Mutations in a minibinder against a bacterial glutaredoxin family protein

The target is a glutaredoxin family protein from bacteria.

Target sequence: MTKPIIEVYARKDCTICDSPKGCVLCNDVKDTLGRVGAEIPFQFKEVDIDASDDLFRRFNQDIPTVFINGKKAFKFKVDETEFRKKLRKEIIKAKLLSLRNQKAAT

Starting binder sequence: SLSERYRRRAFRLLRRILRILRRIIPRISARYRPYARRIFDLSRALLEFAMAGGVDYEEVLQIARMLRREVEAVMQ

Predicted structure:
């Protein structure tokens, strides 16, 4: 069974962030993900938008942005209740796909 | 509204899936019974998820249709 993949597009170094409020938002998002991750398994990946000019151009006004299994789900703030709902749905879907794959193998 | 139509369709489909599975699980071959029980459990979990509200009912309906296809496969 494959864990949902959660990507957060952000800047790793808040000391170079143009907006102190933006750095607070990124930390708040990570804190929320951490609390939920203690109860609901997912794979976390942080995407540093400073790693490429294309990422910076696309996202510099939109950090943090959170993707769940490649689909944009939140921007700036993450509602914990909504995040839990989206994760549970993705887990149901992943279990169904895994079940179908096991049937095809047997 | 469009969302309400998807909601009604999703609930109707999920309830039908559960009704069918309750009837057929004791009657299908023992080889496929655990598979059918897992389809039942996932269908019930999805229904409970949808009943909590505040969800994308179009996506719920798409997942329910996938579950229906698995029920149809078990019945053949």
């Amino acid at each position: 069974m494959t864990k949902p993949i959660i990507e957060v597009y952000a800047r790793k170094d808040c000391t170079i962030c143009d907006s102190p409020k933006g750095c607070v938002l990124c930390n708040d998002v990570k804190d929320t993900l951490g609390r939920v991750g203690a109860e609901i398994p997912f794979q976390f990946k942080e995407v540093d938008i400073d790693a490429s000019d294309d990422l910076f151009r696309r996202f510099n006004q939109d950090i943090p942005t959170v993707f769940i299994n490649g689909k944009k789900a939140f921007k700036f703030k993450v509602d914990e209740t909504e995040f839990r709902k989206k994760l549970r749905k993705e887990i149901i879907k992943a279990k169904l796909l895994s079940l179908r794959n096991q049937k095809a193998a047997t | 509204s469009l969302s309400e139509r998807y909601r009604r369709r999703a609930f109707r489909l999920l309830r039908r899936i559960l009704r069918i599975l309750r009837r057929i699980i004791p009657r299908i071959s023992a080889r496929y019974r655990p598979y059918a029980r897992r389809i039942f459990d996932l269908s019930r979990a999805l229904l409970e998820f949808a009943m909590a509200g505040g969800v994308d009912y179009e996506e719920v309906l798409q997942i329910a249709r996938m579950l229906r296809r698995e029920v149809e496969a078990v019945m053949q």

All structures and binding changes described here come from computational prediction, and none is measured.

The first variant carries A45->G, in helix 2 of the binder, where the alanine rests against target I92. With A45->G, the binder likely ranks below the parent in predicted binding. The variant cannot be placed on the target with confidence, so there are no new contacts to read. Glycine removes the methyl group that meets I92 and makes a helix more flexible, and either effect could account for the loss. The starting design remains the parent.

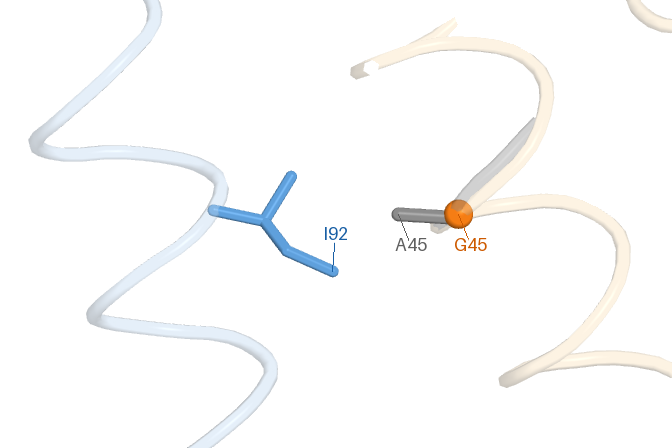
A45->G overlaid on the parent's pose near target I92, with the old side chain in gray, the new residue in orange and target residues in blue. Throughout, dashed lines are the polar contacts of just the one model drawn; the discussion ignores those that don't recur across predictions.

L46->K changes a helix 2 leucine that only grazes target I92. Predicted summary for L46->K: a large setback. No reliable bound arrangement emerges. So light a contact hardly explains so large a loss, but the leucine may also support the binder's own helix packing, where a charged lysine would be hard to bury. L46 stays.

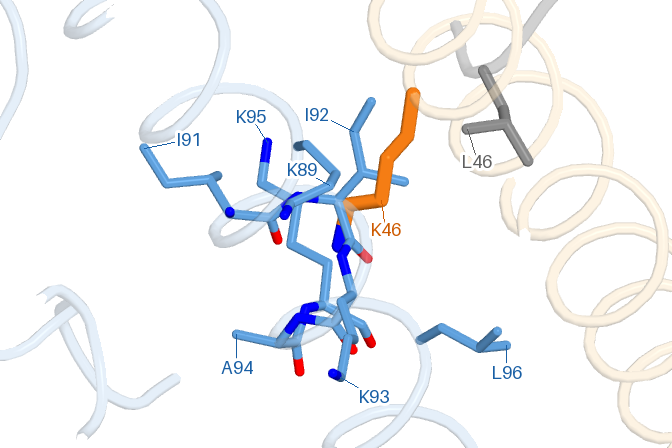
L46->K overlaid on the parent's pose, with target K89 and I91 through L96.

In helix 3, A73->R replaces an alanine that just reaches target K103. Benchmarked against the parent, the A73->R variant ranks higher for predicted binding. The arginine lies near target R100, a pairing of positive charges that would ordinarily be unfavorable, so the contacts do not explain the gain. A73->R is carried forward.

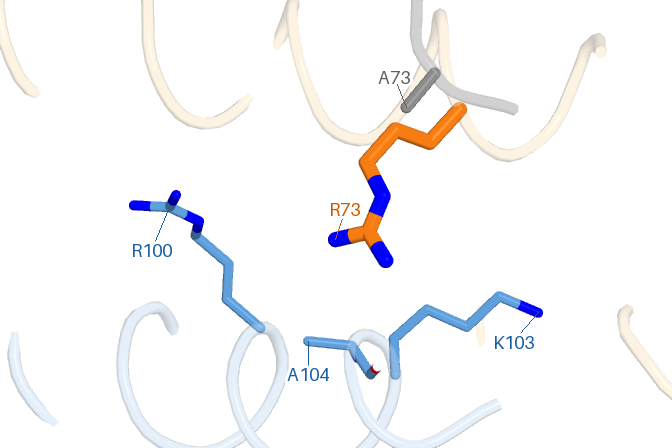
A73->R with target R100, K103 and A104.

Y35->H alters a helix 2 tyrosine that lies against target L99 and K103. With Y35->H, the binder is predicted to rank far below the parent. Its position on the target becomes uncertain. Histidine has a shorter, more polar ring, which may neither cover L99 as tyrosine does nor have the flexibility to find a substitute contact. Y35 is retained.

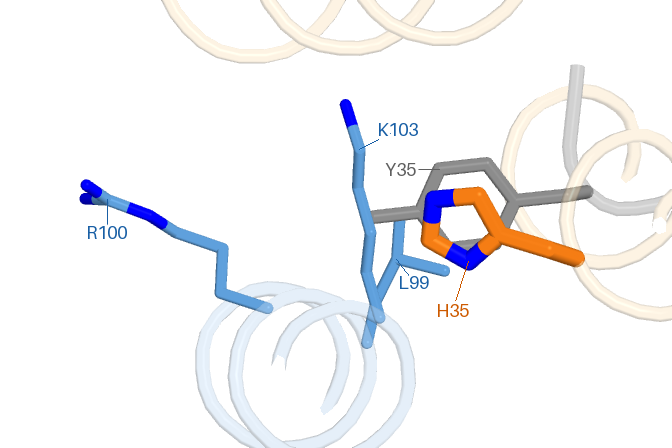
Y35->H with target L99, R100 and K103.

I63->M is in helix 3, where the isoleucine contacts target K89 and K93. Summary for I63->M: a predicted improvement. Methionine keeps K93 and trades K89 for target L96. Elsewhere, binder F49 gains contact with target I92, and binder E59 is no longer close to the negative charge of target E90. The longer, unbranched side chain probably reaches the hydrophobic face of the target helix more easily and lets its neighbors settle. This variant becomes the parent.

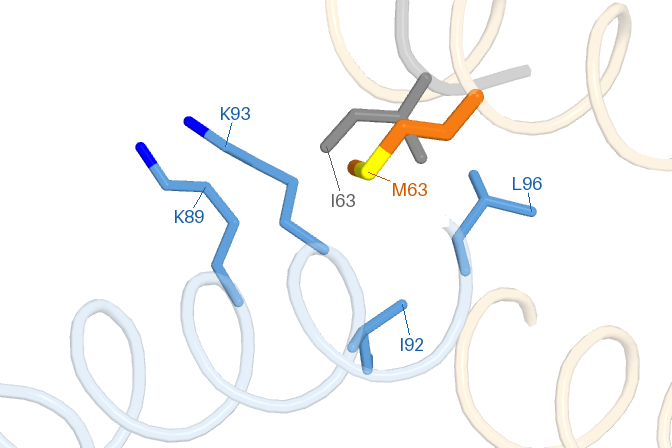
I63->M with target K89, I92, K93 and L96.

E70->K reverses the charge of a helix 3 glutamate that lies against target R100 and forms a salt bridge with it. Set against the parent, the E70->K variant ranks about equally for predicted binding. The lysine contacts target L96 and L99. Binder Y35 picks up target R100 and N101, and binder M63 picks up target I92, while binder R38 loses its hydrogen bond to target Q102 and binder M66 loses target R100. New nonpolar contact may roughly offset the lost polar interactions. The mutation is not kept.

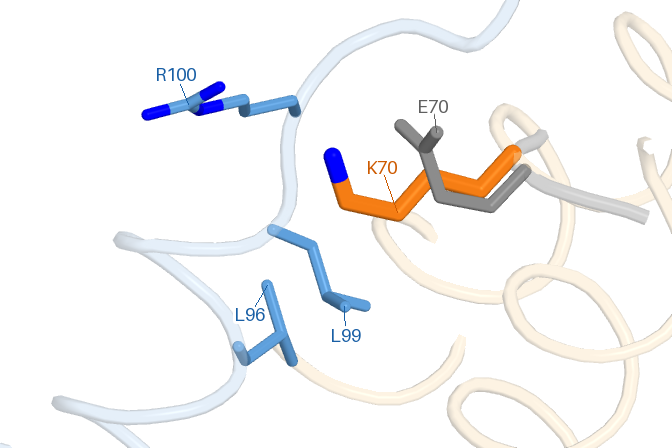
E70->K with target L96, L99 and R100.

A45->E returns to the helix 2 alanine beside target I92. With A45->E, the binder likely ranks above the parent in modelled binding. Glutamate preserves the I92 contact and adds a salt bridge to target K95. Binder Y35 also gains a hydrogen bond to the backbone of target L99, and binder F49 reaches target R88. Taken with the glycine result, this suggests that the position benefits from side-chain carbons against I92, and further from an acidic tip that reaches K95. A45->E joins the parent.

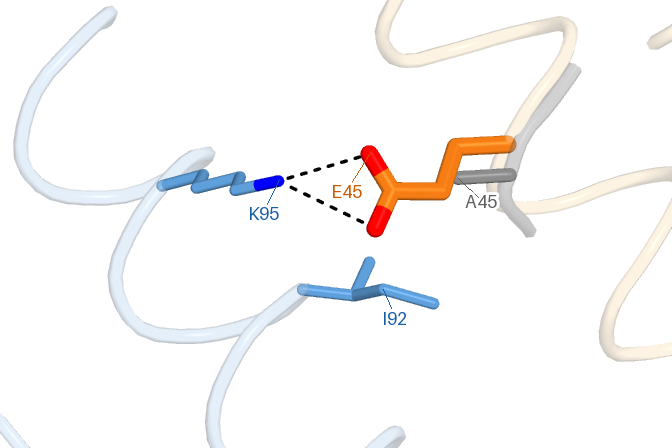
A45->E with target I92 and K95.

R38->Q replaces a helix 2 arginine that hydrogen bonds to target Q102. Predicted summary for R38->Q: a neutral change. Glutamine gives up that bond and leans on target L99. A polar bond near the edge of an interface competes with water, so it may be worth little here. The parent keeps R38.

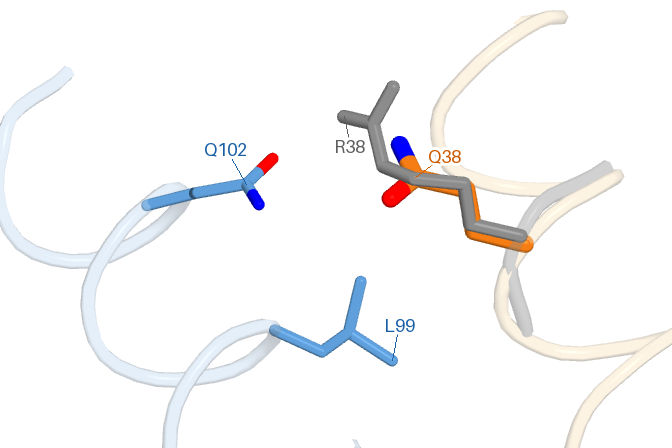
R38->Q with target L99 and Q102.

Y32->K changes a helix 2 tyrosine that has no consistent contact with the target. Compared with the parent, the Y32->K variant ranks about the same for computed binding. Lysine finds no lasting partner either, although binder R73 now touches target K103. The position appears too peripheral in this parent for the swap to matter, and Y32 stays.

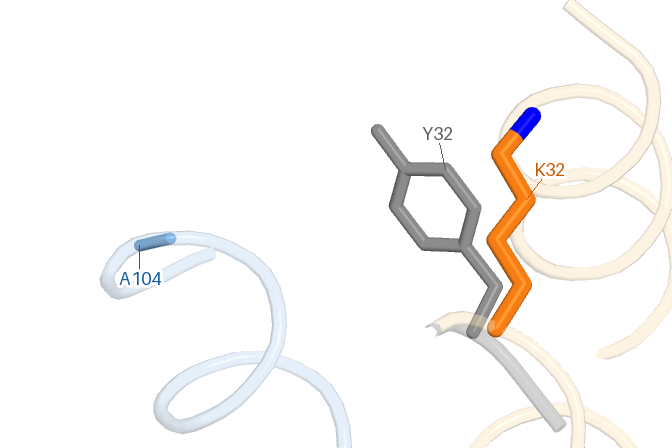
Y32->K with target A104.

I39->V shortens a helix 2 isoleucine that contacts target L99. With I39->V, the binder is expected to rank alongside the parent. Valine still meets L99, so the extra carbon of isoleucine seems dispensable. The parent is unchanged.

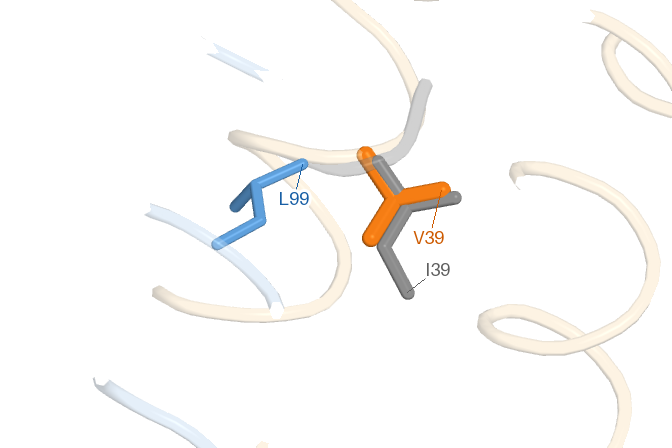
I39->V with target L99.

L42->V is in the middle of helix 2, where the leucine sits among target I92, K95 and L96. Summary for L42->V: little predicted change. Valine holds K95 and L96 but lets go of I92, which binder M63 now touches. The hydrogen bond from binder Y35 to the backbone of target L99 is also lost. The methionine may compensate for the shorter side chain by covering I92. L42 is retained.

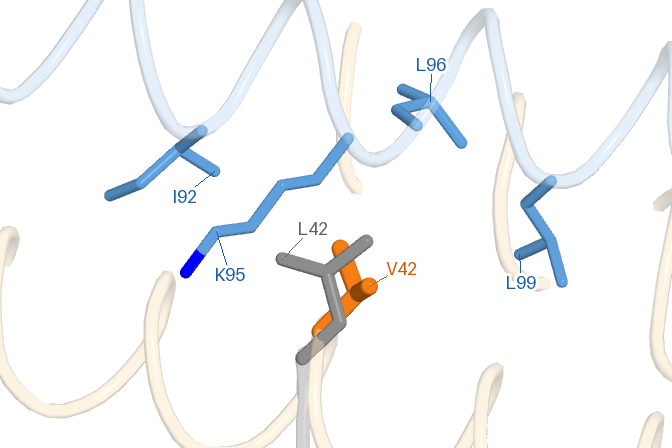
L42->V with target I92, K95, L96 and L99.

F49->W enlarges a helix 2 ring that lies across target K85, R88, K89 and I92. Benchmarked against the parent, the F49->W variant ranks about equally for predicted binding. Tryptophan keeps all of these but R88 and adds a hydrogen bond to the K85 backbone. Meanwhile, the backbone of binder G54 loses its hydrogen bond to K85, and binder M63 loses target K93. Either aromatic ring seems able to cover this patch, with the gains and losses cancelling. F49 stays.

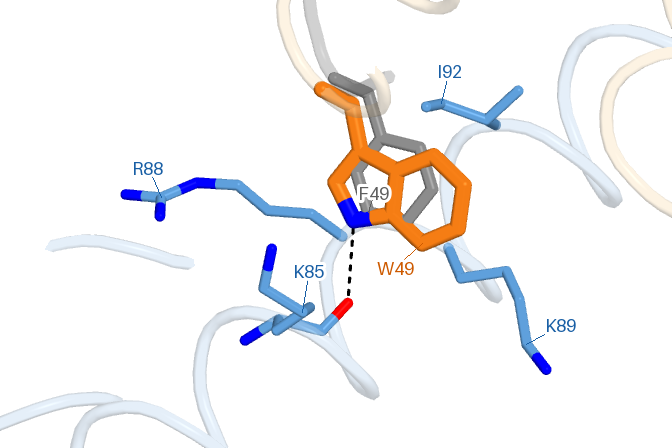
F49->W with target K85, R88, K89 and I92.

F49->I puts a branched aliphatic side chain in place of the same ring, which spans target K85, R88, K89 and I92. With F49->I, the binder likely falls below the parent in predicted binding. Isoleucine reaches only R88 and I92. Along helix 2, binder E45 loses its salt bridge to target K95, binder L42 loses target I92, and binder I39 loses target L99. On helix 3, binder M63 gains target I92, and binder E59 gains a salt bridge to target K93 but also nears the acidic target E90. A broad ring, whether phenylalanine or tryptophan, probably helps seat helix 2 by covering the hydrocarbon stems of K85 and K89. The mutation is dropped.

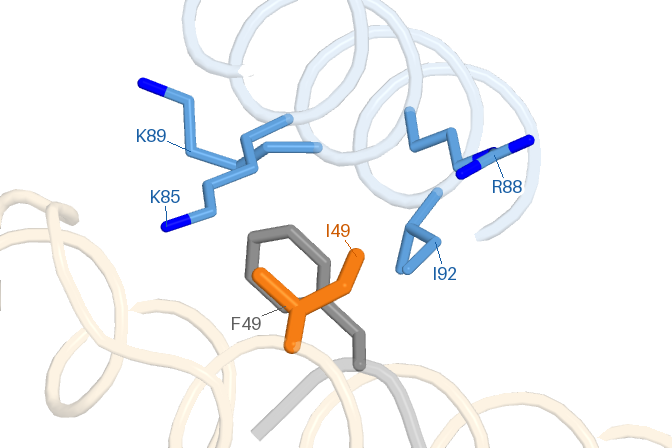
F49->I with target K85, R88, K89 and I92.

Y35->Q revisits the helix 2 tyrosine, which now contacts target L99 and Q102 and hydrogen bonds to the L99 backbone. Predicted summary for Y35->Q: a neutral change. Glutamine keeps the hydrogen bond without the ring's packing, and binder M63 loses target K93. An aromatic ring is evidently not required in this parent. Flexible glutamine may reach the backbone where histidine cannot, although histidine was tried in an earlier parent, so the comparison is loose. Y35 remains.

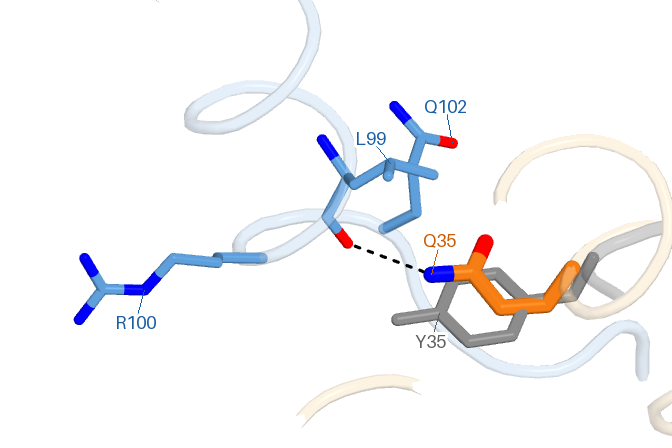
Y35->Q with target L99, R100 and Q102.

E70->L removes the charge of the helix 3 glutamate, which in this parent touches target R100 without a salt bridge. Set against the parent, the E70->L variant ranks higher for predicted binding. Leucine keeps R100 and adds target L99. Binder R73 gains a hydrogen bond to the R100 backbone, binder Y35 reaches target A104, and the backbones of binder R31 and target T106 form a hydrogen bond. Lysine also reached L99, with no net benefit, so the advantage probably lies in covering it without putting a positive charge near R100. E70->L is carried forward.

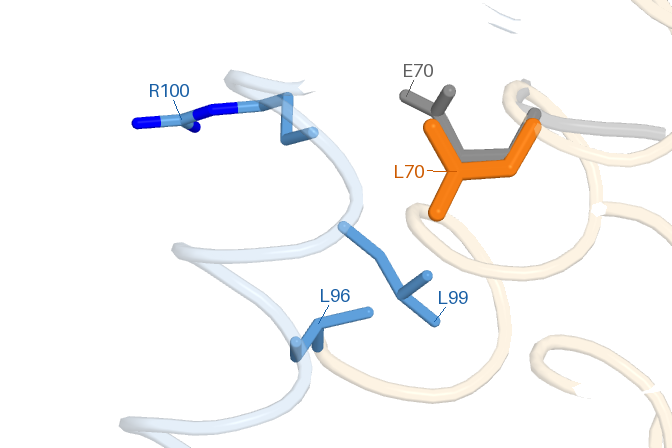
E70->L with target L96, L99 and R100.

I39->F enlarges the helix 2 isoleucine, which now only brushes target L99. With I39->F, the binder is predicted to rank below the parent. Phenylalanine makes fuller contact with L99, but binder L70 loses that residue, binder Y35 loses target K103, and the backbone bond between binder R31 and target T106 disappears. Since valine was tolerated, the likely problem is bulk, with the ring crowding out its neighbors around L99. I39 is retained.

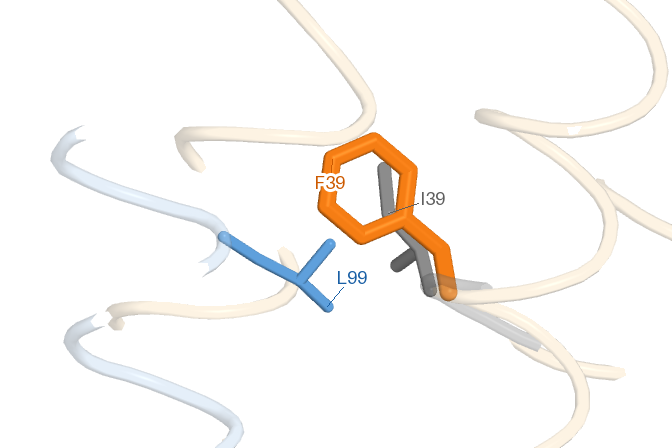
I39->F with target L99.

The best design of the series combines A45->E, I63->M, E70->L and A73->R. It ranks far above the starting design for predicted binding, and its interface is modelled with confidence.

Final binder sequence: SLSERYRRRAFRLLRRILRILRRIIPRISARYRPYARRIFDLSRELLEFAMAGGVDYEEVLQMARMLRRLVERVMQ

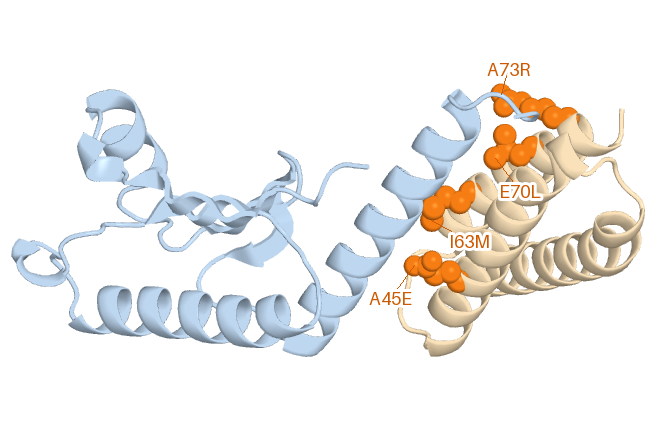
The whole final complex, with the target in pale blue, the binder in pale orange and the side chains that differ from the start as orange spheres.

The predictions favor a binder that lays helices 2 and 3 over the hydrophobic stripe formed by target I92, L96 and L99. Binder L42, L46, M63, M66, L67 and L70 supply that cover, with methionine preferred to isoleucine at 63 and leucine preferred to either charged residue tried at 70. Valine is tolerated at 39 and 42. Position 49 does best with an aromatic ring broad enough to span target K85, K89 and I92.

Around the stripe, the target is rich in lysine and arginine, and the predictions favor polar partners for them. Binder E45 pairs with target K95, binder E59 pairs with target K89 and K93, and the backbone of binder G53 bonds to target K85, although of these three binder positions only 45 was varied. Toward the target's tail, tyrosine or glutamine at binder position 35 can hydrogen bond to the backbone of target L99. Arginine is favored over alanine at 73 and bonds to the backbone of target R100 in the final complex, though its benefit appears before that bond does. Binder positions 32 and 38 accept the substitutions tried.

The changes to avoid in the binder, according to these predictions, are lysine at 46 and histidine at 35 above all, followed by glycine at 45, isoleucine in place of the ring at 49, and a bulky phenylalanine at 39.